Engineer: The target is a Cocleimonas TfoX/Sxy family transcriptional regulator of competence genes: MSVSAEYLAYIQDLLCDVPDVSVKAFFGGKSLRSRYRVSPEGEYQEQLEEIQFAMIIDDVLYFVVDDQSRPKYETLGMTPFEYEKKTGTVKVRKFYTAPESCFEDQDVMHEWAKEALQAASRSQ

The starting minibinder is: SEVERRVRQFERRARRYKRRGERVYDIVENDPSRARRIRVGAEFYALAAELAAEVDDFIANNRLTQRQRDRLDTILGFLDRVLKYLRGWFARQ

The two are predicted to dock like this:
């Protein structure tokens, strides 16, 4: 089972302050996207293309990170998405688990999701 | 550099596969023709497996910066999801 409807609805509720969040099913997971980018100054700016800022796999929320944002996640003990293959574990360092505080406070969830969209915007 | 050019080529190919994958996912899940679902799914499985093997081989045979490796691992993560999903889907057919 990849992503439960209950978990997805829960995450969508927590993300209510992120503008224009859309969900696209994708090979055993959900991609979370927005048509808004976030500028270096922290301003939401509408654009033509959707940007993926998060994903859900096996009822775990991951945020997009880049080299600038990754250290904050690692300091909190968050880890990248991983999968196993015969030669060992592959770490997909573009996606880190969302900090636990995000699930305790909707404003914290919004702050982290906005940063994730900002990181995704820098990589666009 | 030649390595960076190759990484960018893999990324362009992966973006094309991601777009195609959205259409394939819809067909595999929703097309009324069982034969078409199987054919389209099997074709995309083969493409994903081929790209994954090429990326694995490239990683094994080149010196990569951490940033280059991270970019290729992102591609491999996508392909792993495709292969796992379609493998499980075929088992249910």
């Amino acid at each position: 089972m990849s992503v439960s409807a209950e978990y997805l609805a829960y995450i969508q509720d927590l993300l209510c302050d992120v503008p224009d969040v859309s969900v696209k099913a994708f090979f055993g997971g959900k991609s979370l996207r927005s048509r808004y980018r976030v500028s270096p100054e922290g301003e939401y700016q509408e654009q033509l293309e959707e940007i993926q800022f998060a994903m859900i796999i096996d009822d775990v929320l991951y945020f997009v990170v880049d080299d600038q944002s990754r250290p904050k996640y690692e300091t909190l003990g968050m880890t990248p998405f991983e999968y196993e293959k015969k030669t060992g574990t592959v770490k997909v360092r573009k996606f880190y688990t969302a900090p636990e505080s995000c699930f305790e406070d909707q404003d914290v969830m919004h702050e982290w999701a906005k940063e994730a969209l900002q990181a995704a915007s820098r990589s666009q | 550099s030649e390595v960076e050019r190759r990484v960018r080529q893999f990324e362009r190919r992966a973006r094309r596969y991601k777009r195609r994958g959205e259409r394939v996912y819809d067909i595999v899940e929703n097309d009324p023709s069982r034969a078409r679902r199987i054919r389209v799914g099997a074709e995309f499985y083969a493409l994903a497996a081929e790209l994954a093997a090429e990326v694995d081989d490239f990683i094994a045979n080149n010196r990569l910066t951490q940033r280059q490796r991270d970019r290729l691992d992102t591609i491999l993560g996508f392909l792993d999801r495709v292969l796992k999903y379609l493998r499980g889907w075929f088992a249910r057919q």

Where do they meet?

Analyst: The binder's Y25, F44, V82, Y85 and L86 gather around F27 on a target loop. Its third helix also touches target Y83, V90 and R93. All structures and outcomes here are model predictions, untested by experiment.

Engineer: Each design alters the running best, initially the starting binder. What does L to W at position 76 do?

Analyst: The modelled interface deteriorates. Tryptophan rests against target Y83 and K85, which leucine only grazes, but binder D80 loses Y83, perhaps through crowding. Leucine stays.

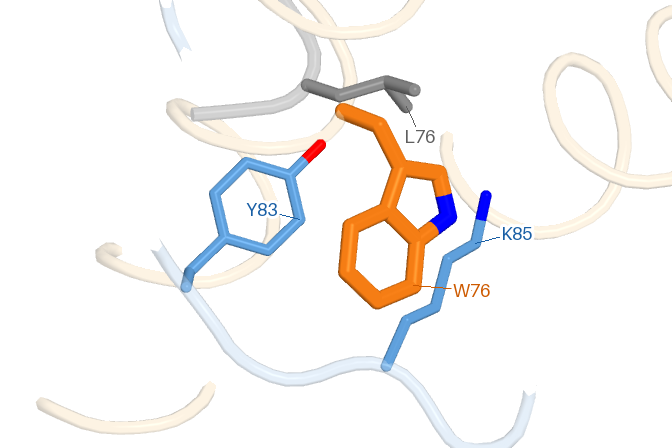
L to W at position 76 beside target Y83 and K85, with the old side chain gray, the new orange and target residues blue. The close-ups each come from a single predicted structure, whose polar contacts are dashed; the text counts only contacts that most of the models share.

Engineer: And Y to R at position 85?

Analyst: The modelled interface deteriorates sharply, and the binder has no reliable placement. Tyrosine stays; its ring probably suits target F27 better than a charged chain does.

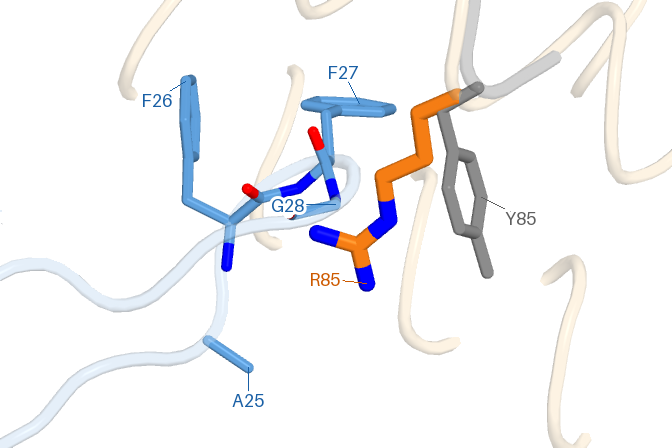
Y to R at position 85, overlaid on the earlier pose near target F27.

Engineer: F to Y at position 44, with Y to L at 85?

Analyst: The pair is dropped, as the modelled interface deteriorates severely. Both original rings touch target F27, but the new arrangement is uncertain and neither substitution is isolated.

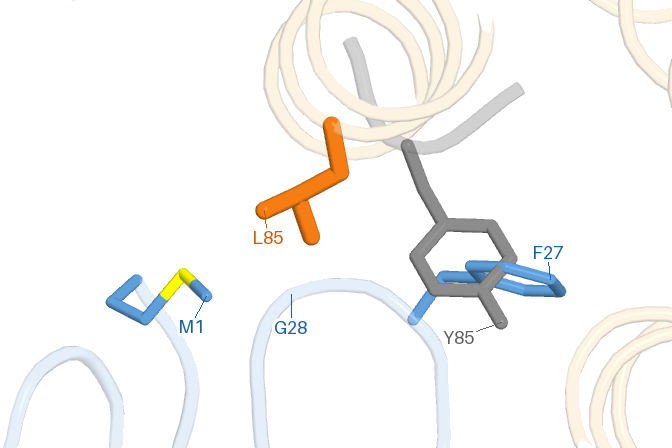
Y to L at position 85, near target M1, F27 and G28.

Engineer: F to V at position 78, with L to D at 86?

Analyst: The modelled interface deteriorates, so neither is kept. Valine reaches target F26, but aspartate loses leucine's contact with target F27. Charge may be unwelcome beside that hydrophobic cluster.

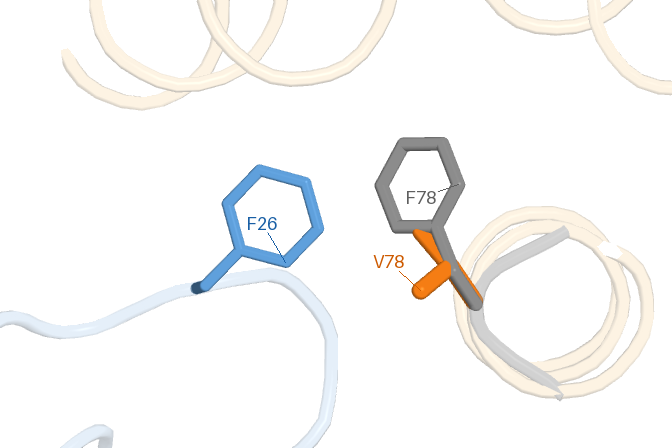
F to V at position 78, beside target F26.

Engineer: G to M at position 21, Q to Y at 66 and D to F at 80?

Analyst: The modelled interface deteriorates greatly, and all are discarded. Originally, glycine skims target F27, glutamine skims target R93 and aspartate contacts target Y83. With no dependable new structure, the cause is unclear.

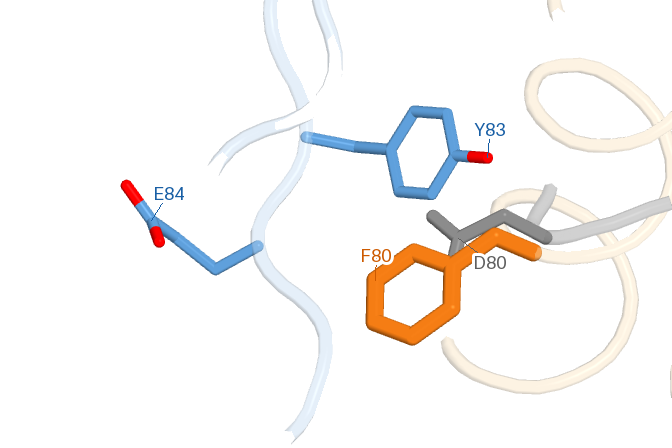
D to F at position 80, near target Y83 and E84.

Engineer: D to S at position 70, L to N at 76 and L to A at 86?

Analyst: The start remains the running best, because the modelled interface deteriorates. Serine gives up the salt bridge to target R93, and alanine falls short of target F27; either could matter. Contacts at binder position 76 remain faint.

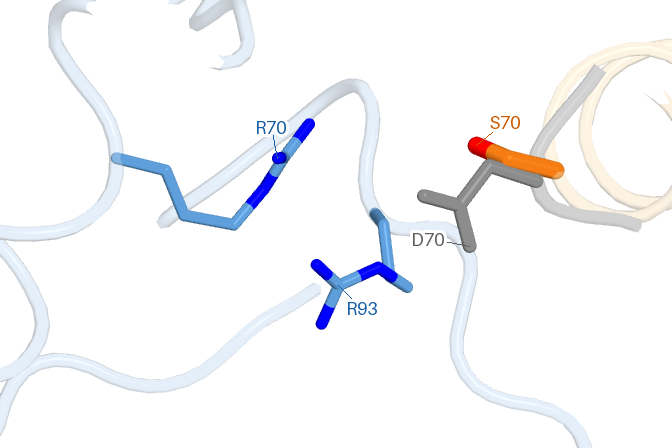
D to S at position 70, near target R70 and R93.

Engineer: Y to E at position 25, R to Q at 69 and D to N at 73?

Analyst: The modelled interface improves, making this the running best. Glutamate still touches target A25 and F27 and adds a hydrogen bond to the F27 backbone. Asparagine retains target V90 and bonds to the target's K91 backbone, while glutamine makes no lasting contact. The new bonds plausibly help, though credit cannot be divided.

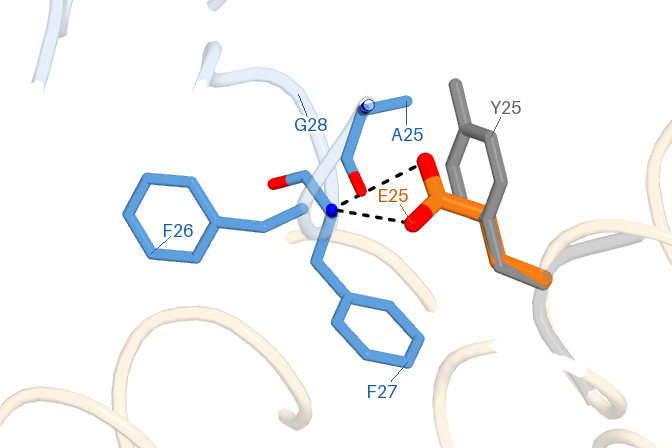
Y to E at position 25, beside target A25 through G28.

Engineer: E to P at position 22, with F to M at 44?

Analyst: The modelled interface deteriorates badly, leaving no trustworthy placement, and both are dropped. Proline cannot make glutamate's salt bridges to target K24 and R33 and may distort the first helix. Methionine removes a ring that meets target F27.

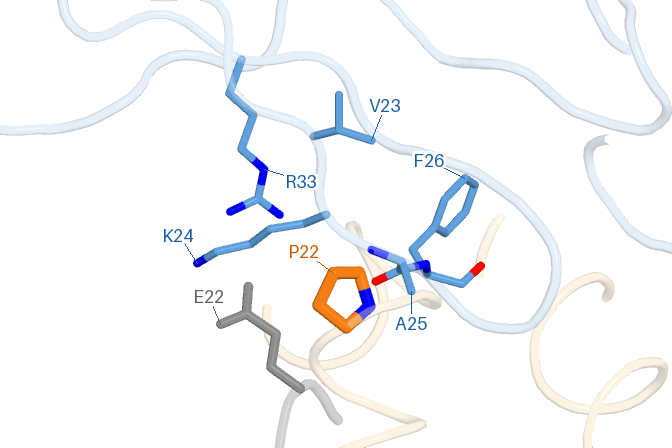
E to P at position 22, overlaid on the earlier pose near target K24 and R33.

Engineer: E to L at position 25, Q to W at 66 and G to V at 77?

Analyst: None carries forward: the modelled interface deteriorates steeply. Leucine gains target F26, tryptophan leans on target R93, and valine reaches target F81, Y83 and V92. However, hydrogen bonds to the target backbone at F27 and K91 vanish, as do salt bridges to target R33 and R93. Those losses may outweigh the added packing and new hydrogen bonds elsewhere.

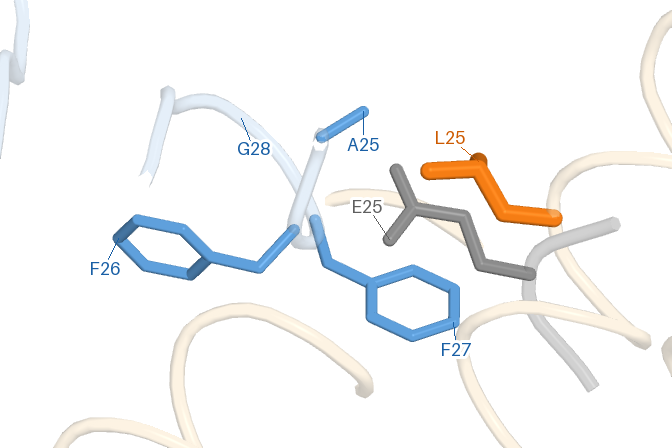
E to L at position 25, beside target A25 through G28.

Engineer: R to L at position 20, with R to M at 81?

Analyst: The modelled interface improves, and both join the running best. Methionine forgoes arginine's backbone bond to target F27 but keeps target F26 and I57 and adds M1, a nonpolar patch that likely prefers an uncharged partner. Binder position 20 has no stable contact either way, yet could contribute indirectly.

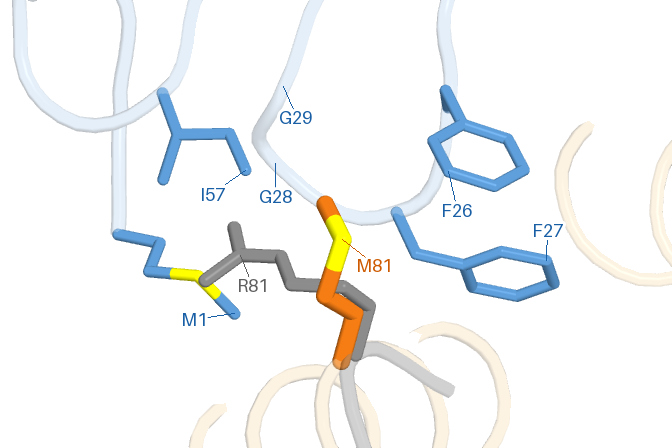
R to M at position 81, near target M1, F26 and I57.

Engineer: What about G to M at position 77?

Analyst: With this substitution alone the modelled interface improves, so it is kept. Glycine hardly reaches target Y83 and V92, whereas methionine nestles against target M55, F81, V92 and F95, apparently filling a hydrophobic hollow.

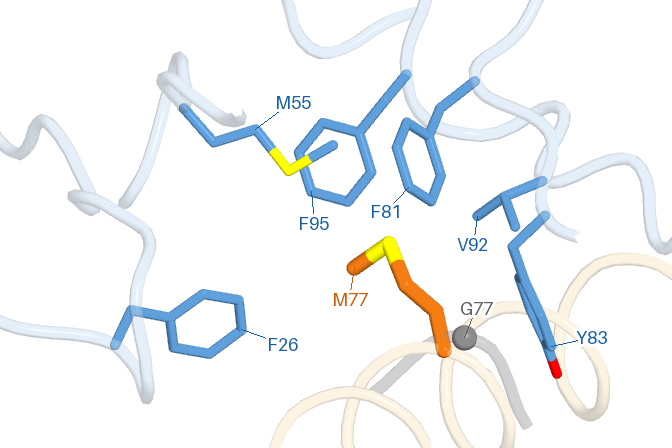
G to M at position 77, among target M55, F81, V92 and F95.

Engineer: Y to F at position 85?

Analyst: The modelled interface is essentially unchanged, and tyrosine stays. Both rings contact target F27 and G28, suggesting the hydroxyl is dispensable.

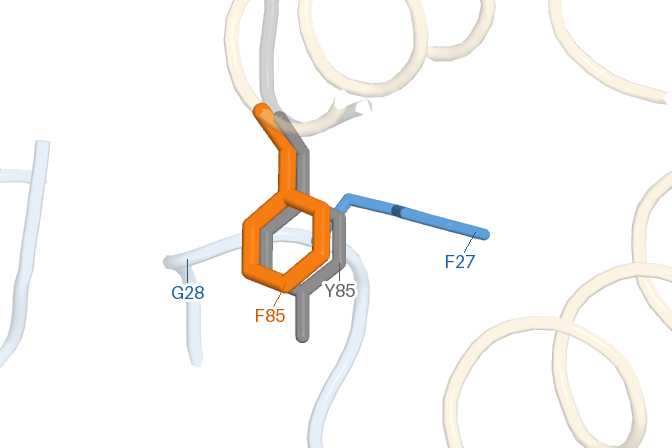
Y to F at position 85, beside target F27 and G28.

Engineer: L to K at position 76?

Analyst: The modelled interface holds about level, so leucine remains. The backbone hydrogen bond to target Y83 persists, and binder M77 and D80 add bonds to that residue. Repulsion between the new lysine and target K85 may offset them.

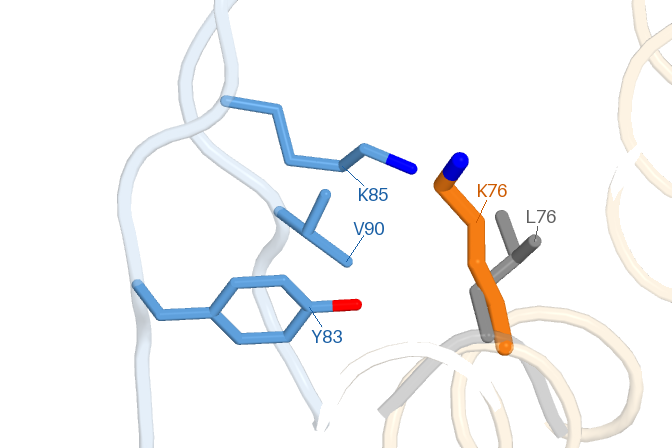
L to K at position 76, near target Y83, K85 and V90.

Engineer: F to Y at position 78?

Analyst: The modelled interface fares much the same. Tyrosine keeps target F27 and loses F26 at no evident cost. The running best retains phenylalanine.

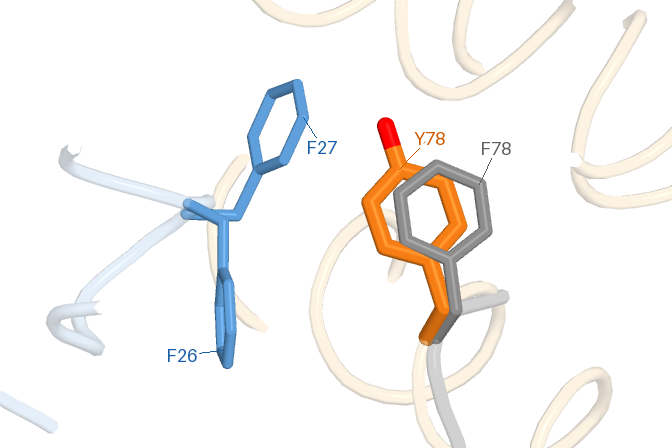
F to Y at position 78, beside target F26 and F27.

Engineer: Q to E at position 66, with M to S at 77?

Analyst: The modelled interface deteriorates markedly, and neither is adopted. Glutamate turns a contact with target R93 into a salt bridge, but serine touches only target Y83, vacating the hydrophobic hollow. That seems the likeliest cost, although binder R67 also loses its salt bridge to target D67, and binder N73 its bond to target K91.

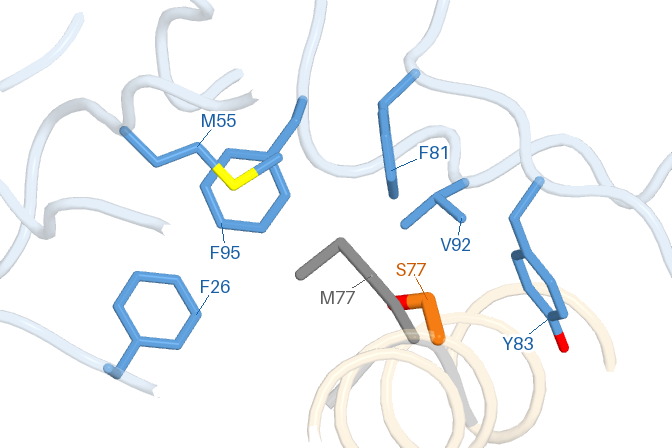
M to S at position 77, among target M55, F81, Y83 and F95.

Engineer: D to W at position 56, T to K at 74 and D to V at 80?

Analyst: The modelled interface deteriorates so far that the binder cannot be placed reliably; all are discarded. Originally, binder D56 pairs with target K85, D80 touches target Y83, and T74 brushes target V92, K94 and F95. Removing acids and adding lysine near target lysines may be unfavorable.

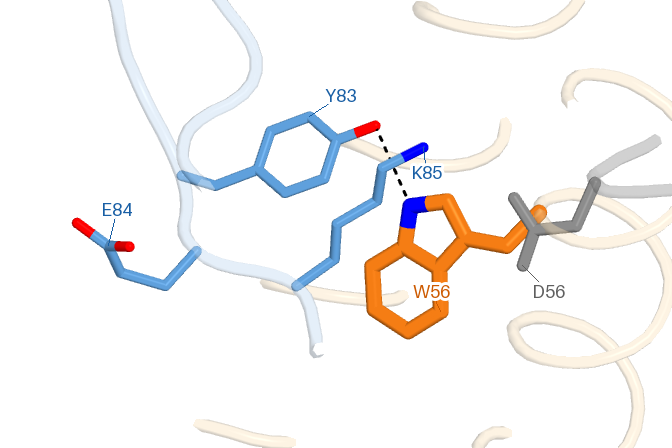
D to W at position 56, near target Y83, E84 and K85.

Engineer: G to E at position 21?

Analyst: Glycine stays, since the modelled interface deteriorates. Glutamate presses on target F26 and F27, where glycine only skims the latter. Binder E22 loses its salt bridge to target K24, and binder E25 loses target A25, suggesting disturbed neighbors.

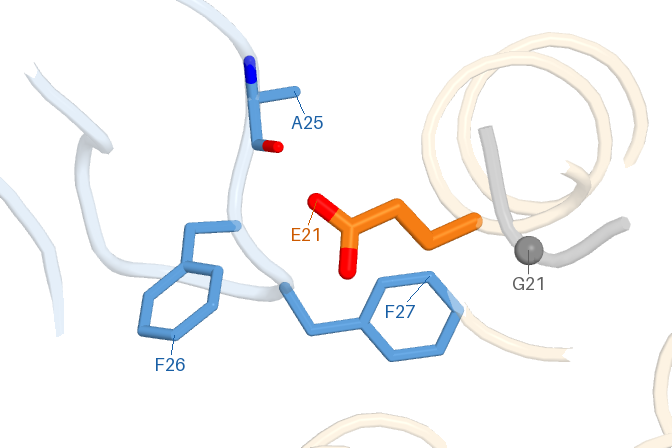
G to E at position 21, beside target A25, F26 and F27.

Engineer: F to K at position 44, with K to R at 84?

Analyst: The modelled interface deteriorates, and both are dropped. Position 44 lets go of target F27 and position 84 of target M1. Binder F78 and M81 also shed contacts, so the hydrophobic cluster probably loosens.

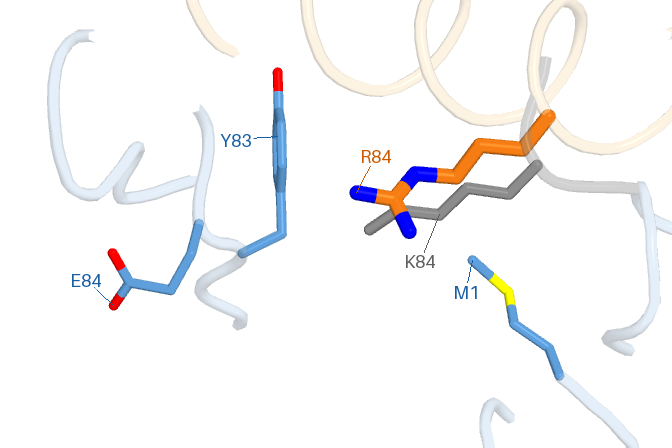
K to R at position 84, near target M1, Y83 and E84.

Engineer: Which design is best overall?

Analyst: The one carrying L20, E25, Q69, N73, M77 and M81, whose modelled interface improves greatly on the start and is confidently predicted: SEVERRVRQFERRARRYKRLGERVEDIVENDPSRARRIRVGAEFYALAAELAAEVDDFIANNRLTQRQQDRLNTILMFLDMVLKYLRGWFARQ

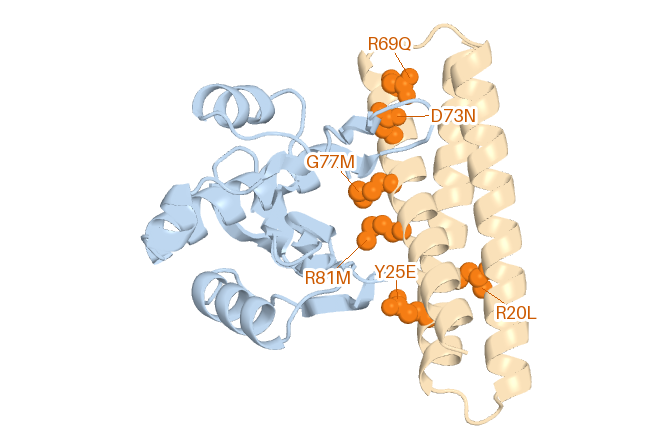
The final complex, with the target pale blue, the binder pale orange and side chains that differ from the start as orange spheres.

Engineer: What does this target want from a binder?

Analyst: The predictions favor nonpolar side chains around target F26 and F27: binder F44, M81 and V82, with either phenylalanine or tyrosine at 78 and 85. They also favor a long hydrophobic residue at binder position 77, reaching target M55, F81, V92 and F95. Polar groups border these patches, with binder E25 and N73 bonding to the target backbone, and binder acids at 22, 56 and 70 pairing with target K24 and R33, K85, and R93, respectively.

They disfavor charge at binder position 85, glutamate at 21 and tryptophan at 76. Less certainly, since those substitutions come in groups, they disfavor charge at 44 or 86, shrinking 77, and trading polar bonds for extra bulk.